Substitutions in an antibody Fv against a YcfA family protein

The target, a YcfA family protein from Candidatus Woesebacteria: MARLPILRPSELVKIIQKQGFVKDRHSGSHAIFVHSDGRWTSIPIHRKTIGKGLLRKILNDIKLSPSDLKKK

The starting Fv, VH and VL: VH: EVQLVQSGAEVKKPGASVKVSCKASGYNFILVAKWWVRQAPGQGLEWIGYISPVRREITYARKFQGRVTMTADTSTSTVYMELSSLRSEDTAVYYCARLGDDPEPQIEYWGQGTLVTVSS VL: DVQVTQSPSSLSASVGDRVTITCRSSQSLEDSDGDNSLSWYLHKPGKAPQLLIYEVSNRLSGVPDRFSGSGSGTDFTLTISSLQPEDFATYYCQQDSPGSITFGQGTKVEIK

This is the structural model for those sequences.
Amino acid sequence: MARLPILRPSELVKIIQKQGFVKDRHSGSHAIFVHSDGRWTSIPIHRKTIGKGLLRKILNDIKLSPSDLKKK
Amino acid sequence: EVQLVQSGAEVKKPGASVKVSCKASGYNFILVAKWWVRQAPGQGLEWIGYISPVRREITYARKFQGRVTMTADTSTSTVYMELSSLRSEDTAVYYCARLGDDPEPQIEYWGQGTLVTVSS
Amino acid sequence: DVQVTQSPSSLSASVGDRVTITCRSSQSLEDSDGDNSLSWYLHKPGKAPQLLIYEVSNRLSGVPDRFSGSGSGTDFTLTISSLQPEDFATYYCQQDSPGSITFGQGTKVEIK
Repeated sequence: MARLPILRPSELVKIIQKQGFVKDRHSGSHAIFVHSDGRWTSIPIHRKTIGKGLLRKILNDIKLSPSDLKKK
Repeated sequence: EVQLVQSGAEVKKPGASVKVSCKASGYNFILVAKWWVRQAPGQGLEWIGYISPVRREITYARKFQGRVTMTADTSTSTVYMELSSLRSEDTAVYYCARLGDDPEPQIEYWGQGTLVTVSS
Repeated sequence: DVQVTQSPSSLSASVGDRVTITCRSSQSLEDSDGDNSLSWYLHKPGKAPQLLIYEVSNRLSGVPDRFSGSGSGTDFTLTISSLQPEDFATYYCQQDSPGSITFGQGTKVEIK
């Protein structure tokens, strides 16, 4: 089981945008991102970091693994 | 570049319906949520509703519930707004819009507008 | 639906003047994170509306620093610190709460 990194919301947004997710709507302090294949998730944009529990939920929503979070 | 191209101007009689189209092009996923806004002559902007085809979510402003229907056609990258039981006060320019691609919450892309005139 | 009401409906001012427009919501716009989803738009005839400020006080990139926003809860303000000729337009506040998006009725700013 790969360890979950500590990420800022902006870092996660960049990662998922490279995966084809596009911003659909804001709802208060959250941005909703959608993919053409029907996946979507909500990301809190005003936090300093994303808690590991929330990050796991987001990864489940969008069907990404922790290894997909590694950047170049 | 991102473009939203709307259907042309329409003239309708009271009681009729109008269906305005908004075709998207120029970005990596074209059927993200679209917002509909109108402006009657001499009046301010008025939100009508939005449609998110992927999330299967549609929300209409309370004023228009019962008269408005929003749909999407993924094969043509087009969303539609249909307003029924038209009245003279529905004369307005109707705009479709979507959010920008930046992290900031902003509506950045607007269609050119569609004039709908309702007259006897 | 959450209603937002602007004041004044119109005003006349000279180049260089400080202009203040207020927006009052029928309910608090503050969410559970303490954020307020209140935006300000500029609209000129024949052009699409242009976002100036989002979430009360954040200027969109490219918007001149003479535009500023403030407020929380139910009372919000747009300020133009030194009015320029290109600033004559109608200004709208817009709220985005769950299940409701509404614009204020607009404030027309005319240059003397």

The site centred on a target strand carrying Lys23, Asp24, Arg25 and His26. The VH loops covered this strand, while VL reached the target loops at Ser29 and His46. Numbering is sequential along each chain, and residues without a VH or VL label belong to the target.

All structures and outcomes here were computed, and no affinity was measured. Each step was built on and compared with the best design so far, called the reference.

1. VH V54A/I107L was predicted to be helpful and became the reference. In CDR-H2, the smaller VH Ala54 stayed against Val34 but gave up Gly38, while VH residue 107 had no steady contact in either form. Elsewhere, VH Leu31 settled against Val22 and Val34, and VH Ala33 gained a main-chain hydrogen bond with Asp24, although salt bridges to Asp24 and Arg25 were lost. Better seating of CDR-H1 may explain the gain, which neither substitution could claim alone.

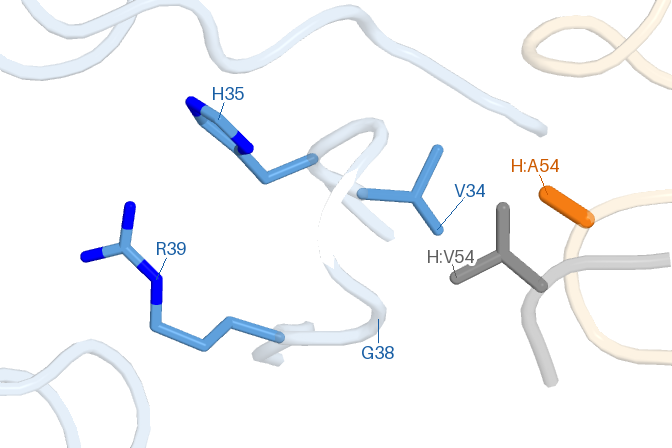
VH V54A, with the old side chain gray, the new one orange, and target Val34, His35, Gly38 and Arg39 blue. The close-ups each come from a single predicted structure, whose polar contacts are dashed; some don't hold up in repeat predictions, and the text doesn't count them.

2. With VH Y50L/R55N, predicted affinity fell sharply, and the complex could not be modelled reliably. VH Tyr50 had lain against Arg25 and hydrogen-bonded to it, while VH Arg55 had covered Ile32, Val34 and Trp40. Leucine lacks the hydroxyl and asparagine lacks the reach, so either could have weakened the hold of CDR-H2.

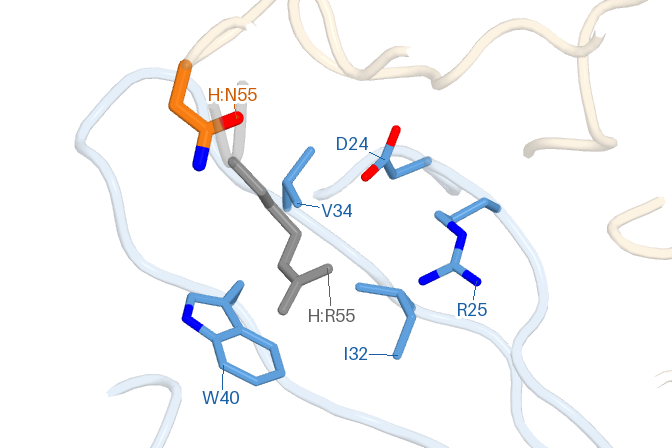
VH R55N, overlaid on the reference pose, with target Asp24, Arg25, Ile32, Val34 and Trp40.

3. VH E57G/L99Q was expected to hurt badly and gave no dependable pose. Glycine removed the carboxylate with which VH Glu57 had paired with Arg25. In CDR-H3, glutamine put a neutral amide where VH Leu99 had rested on Lys23, Arg25 and His26, perhaps costing packing without complementing their charge.

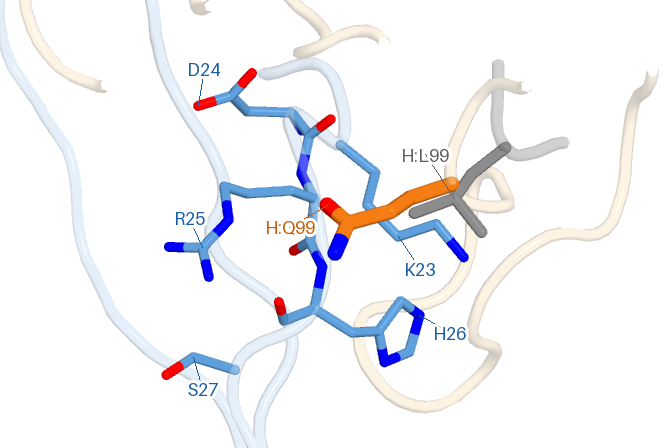
VH L99Q, overlaid on the reference pose, beside target Lys23 through Ser27.

4. VH S52N/VL P98N was predicted to bind far worse, with its placement unresolved. VH Ser52 had hydrogen-bonded to Asp24, and asparagine may have been too long for that geometry. VL Pro98 had touched Gly28, and replacing its ring could also have loosened CDR-L3.

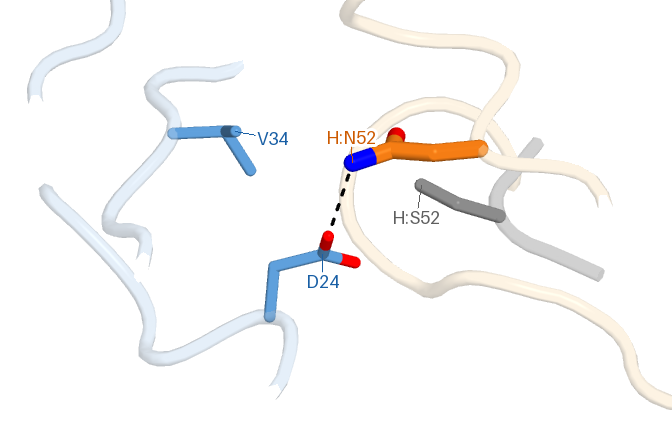
VH S52N beside target Asp24 and Val34.

5. For VH L31T/V32T, the prediction was a large loss of affinity and no trustworthy complex. VH Leu31 had spanned Val22, Val34 and Ser36, whereas VH Val32 had only grazed the strand. A short, polar threonine would probably cover the valine patch poorly, though the two CDR-H1 substitutions were not separated.

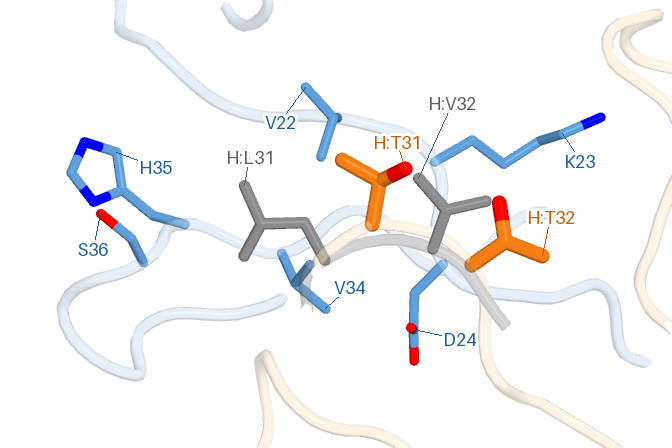
VH L31T/V32T with target Val22 through Asp24 and Val34 through Ser36.

6. VH Y50N/VL R59L was predicted to be very harmful. It removed the aromatic ring and hydroxyl that had met Arg25, along with the CDR-L2 arginine that had shared a backbone hydrogen bond with Arg47. No reliable model emerged to show which loss mattered more.

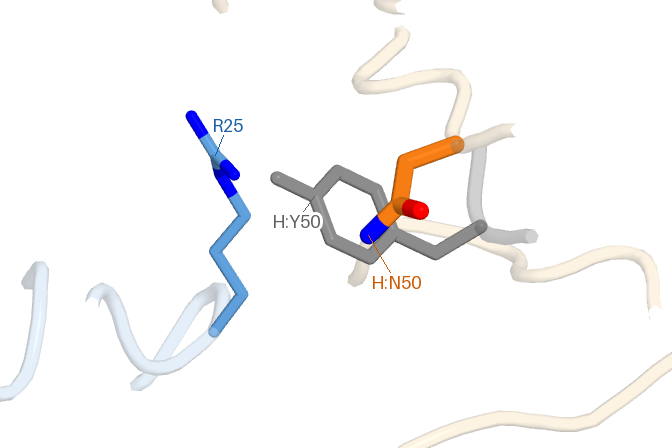
VH Y50N beside target Arg25.

7. After VH D101E/VL D35Y, predicted affinity dropped steeply and the docking became uncertain. VH Asp101 had made a backbone hydrogen bond with Gln17, and VL Asp35 had sat against Ser29. Glutamate kept the charge, but tyrosine traded a small acid for a bulky ring near Arg47, plausibly a poor match in both size and charge.

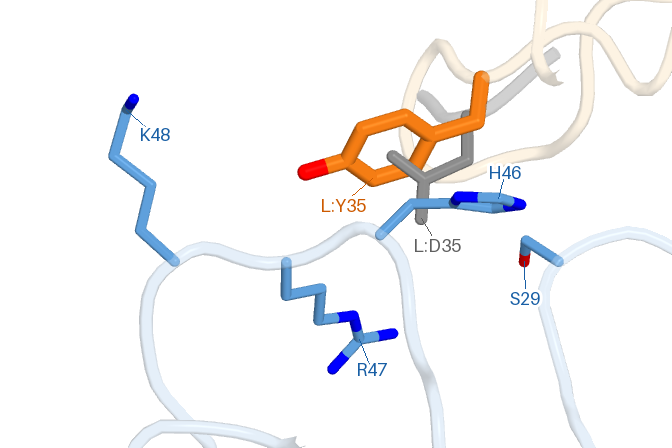
VL D35Y with target Ser29, His46, Arg47 and Lys48.

8. VH A33S/P103E was expected to bind much worse and could not be placed with confidence. VH Ala33 had fitted closely against Asp24 with backbone hydrogen bonds, perhaps leaving little room for a hydroxyl. VH Pro103 had leaned on Ser10 and Val13, a contact that a flexible, charged glutamate might not reproduce.

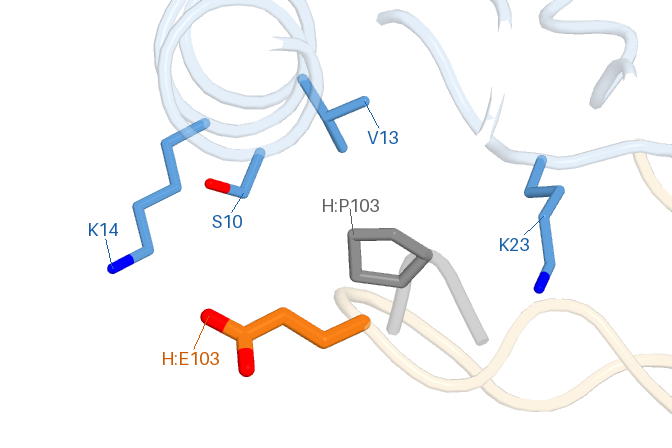
VH P103E, overlaid on the reference pose, with target Ser10, Val13, Lys14 and Lys23.

9. With VH L99D/P105I, predicted affinity rose, and both substitutions were carried forward. VH Asp99 kept the leucine's contacts and added a salt bridge to Lys23 and a hydrogen bond to the His26 backbone. VH Ile105 exchanged the proline's packing on His26 and Ile45 for a backbone hydrogen bond with Lys23. Elsewhere, VH Arg55 regained its salt bridge with Asp24, while VH Asp101 let go of Gln17. An acid facing this basic stretch seemed the likeliest benefit, though it was not tested alone.

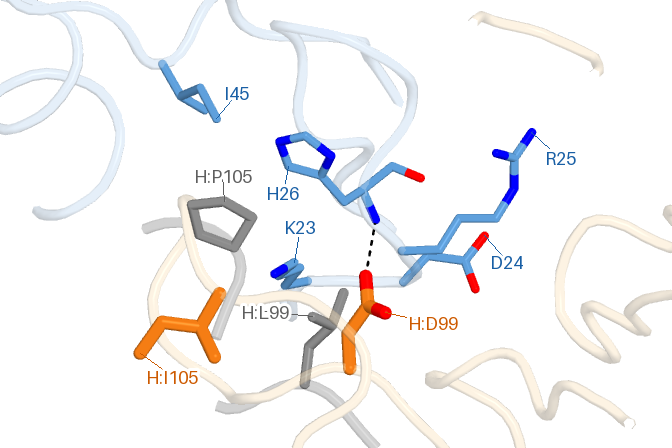
VH L99D/P105I with target Lys23 through His26 and Ile45.

10. VH K34R/E104S was predicted to be harmless but no better, so the reference stood. VH residue 34 made no steady contact either way, and VH Ser104 only brushed Lys23, Ile45 and His46, where glutamate had packed against Ile45. VH Ile30 took over from VH Leu31 at Val22 and Ser36, possibly an even exchange.

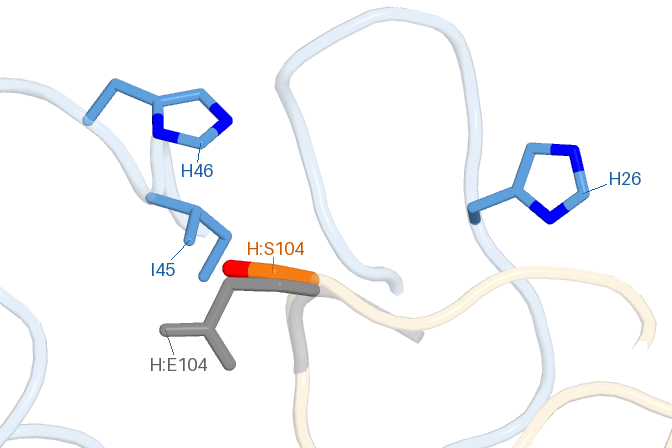
VH E104S with target His26, Ile45 and His46.

11. VH A33N/D102S was expected to hurt severely, leaving no credible pose. VH Ala33 had been tucked against Asp24 and Arg25, and asparagine, like serine earlier, may have crowded that spot. VH Asp102 had shared a backbone hydrogen bond with Lys23, so its replacement also took negative charge from the lysine's surroundings.

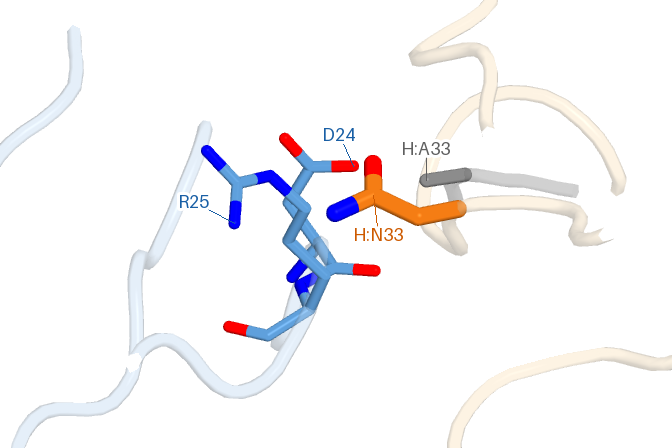
VH A33N, overlaid on the reference pose, beside target Asp24 and Arg25.

12. VH E104D/I105P was predicted to bind better and became the reference. The restored VH Pro105 again lay against His26 and Ile45. The shorter VH Asp104 left Ile45 and formed a backbone hydrogen bond with Lys23, as VH Ile105 had done. The pair thus appeared to recover the proline's packing while keeping a hold on the lysine, although VH Gly100 lost its own bond there.

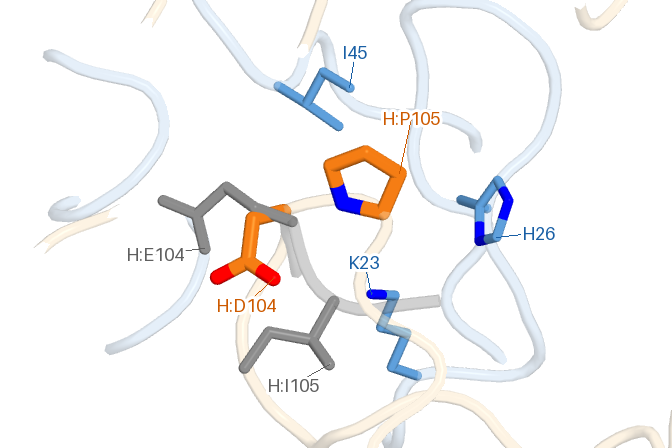
VH E104D/I105P with target Lys23, His26 and Ile45.

13. VH G100Q/VL Y54M brought a large fall in predicted affinity, with no settled orientation. VH Gly100 had scarcely reached Lys23, but a side chain there could have distorted CDR-H3. The framework residue VL Tyr54 had offered Ile45 a flat ring, which methionine may have replaced poorly.

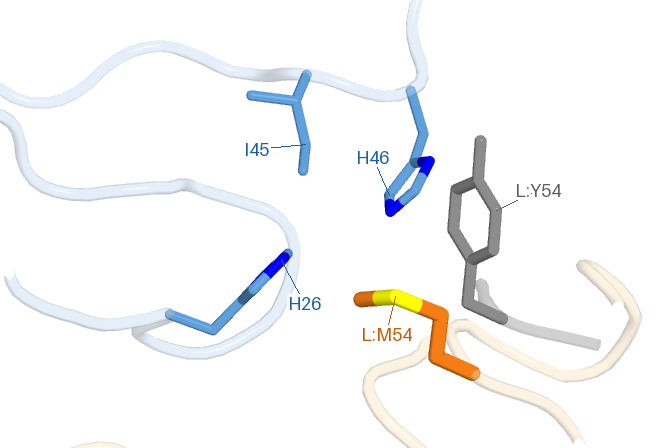
VL Y54M with target His26, Ile45 and His46.

14. VH D101Y/VL S37V was predicted to be harmful. VH Tyr101 only skimmed Gln17 and Lys23, losing the aspartate's backbone hydrogen bond with Gln17. VL Val37 touched Gly28 and Ser29 but lacked the hydroxyl that had bonded to the Ser29 backbone. A new bond from VL Asp31 to Ser29 apparently did not compensate.

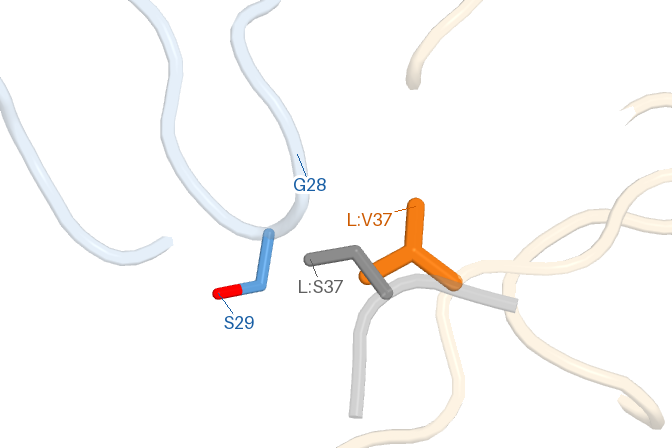
VL S37V beside target Gly28 and Ser29.

15. Predicted affinity for VL S37Y/S100P fell. VL Tyr37 reached Ser29 and His46 but gave up the serine's hydrogen bond, and VL Asp35 and VL Asp96 lost their packing against Ser29 and Gly28, respectively. As with valine, added bulk seemed no substitute for the polar contact. VL residue 100 had no steady contact, though proline could have acted indirectly.

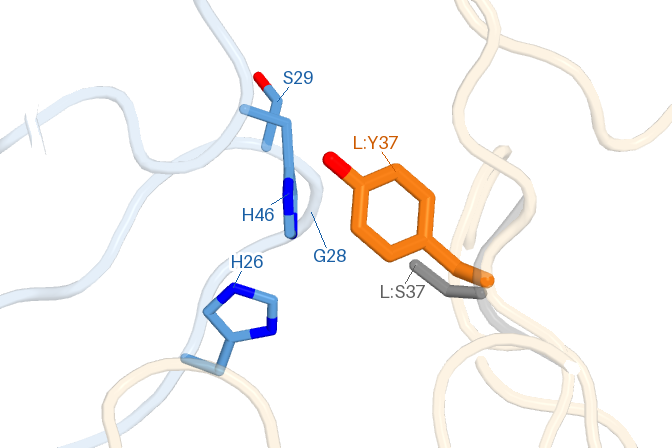
VL S37Y, with the reference overlaid on the variant's pose, near target His26, Gly28, Ser29 and His46.

16. VH R55M/VL D31L was expected to bind far worse. VH Met55 lay on Val34 and Trp40 but lost the arginine's salt bridge with Asp24 and its contact with Ile32, while VL Leu31 lost only a glancing contact with Ser29. The Fv shifted, and VH Trp35 and VH Asp99 came away from His26. That wider disruption may matter more than the salt bridge, which step 1 had done without.

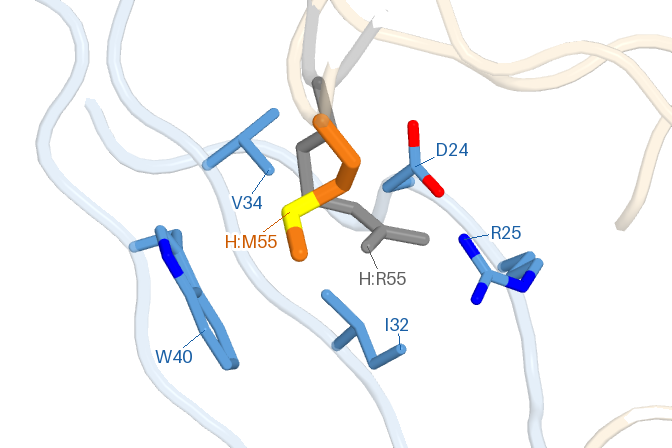
VH R55M with target Asp24, Arg25, Ile32, Val34 and Trp40.

17. VH Y50G/D99L was predicted to be strongly harmful and yielded no reliable structure. Leucine could not make the aspartate's polar bonds to Lys23 and His26, and glycine left no side chain to meet Arg25. Earlier references had docked with VH Leu99, which suggested that losing VH Tyr50 contributed.

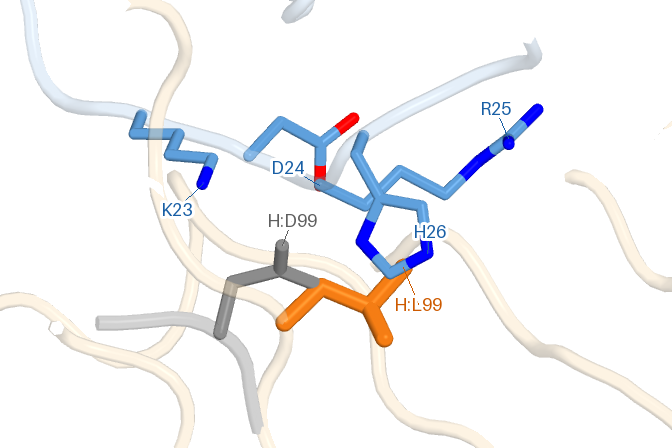
VH D99L, overlaid on the reference pose, beside target Lys23 through His26.

The best design was the reference from step 12, which differed from the start by VH V54A/L99D/E104D/I107L. It was predicted to bind far better than the start, with moderate confidence in the modelled interface.

Its sequence: VH: EVQLVQSGAEVKKPGASVKVSCKASGYNFILVAKWWVRQAPGQGLEWIGYISPARREITYARKFQGRVTMTADTSTSTVYMELSSLRSEDTAVYYCARDGDDPDPQLEYWGQGTLVTVSS VL: DVQVTQSPSSLSASVGDRVTITCRSSQSLEDSDGDNSLSWYLHKPGKAPQLLIYEVSNRLSGVPDRFSGSGSGTDFTLTISSLQPEDFATYYCQQDSPGSITFGQGTKVEIK

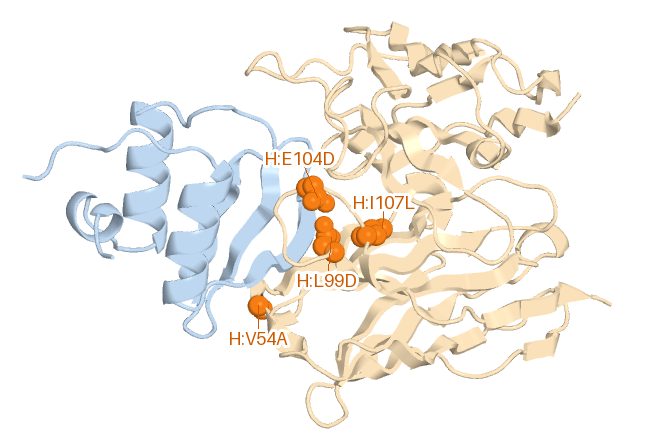
The final complex, with the target pale blue, the Fv pale orange, and the side chains that differ from the start as orange spheres.

The predictions favored a binder that complements the charged strand from Lys23 to His26. VH Asp99 met Lys23 and His26, supported by an acidic CDR-H3 with Asp104 and with Pro105 against His26 and Ile45. Arg25 was served by aromatic VH Tyr50 and acidic VH Glu57, and Asp24 by small VH Ala33 and VH Ser52 together with long, basic VH Arg55. At the edges, the models favored nonpolar VH Leu31 and compact VH Ala54 near Val34, and small, polar VL Asp35 and VL Ser37 at the Ser29 loop.

The changes to avoid, by these predictions, were removing the VH Tyr50 ring, enlarging VH Ala33 or VH Ser52, neutralizing VH Arg55 or VH Asp99, and putting bulkier or nonpolar side chains against Ser29. Because every step paired two substitutions, each single-position preference remains an inference.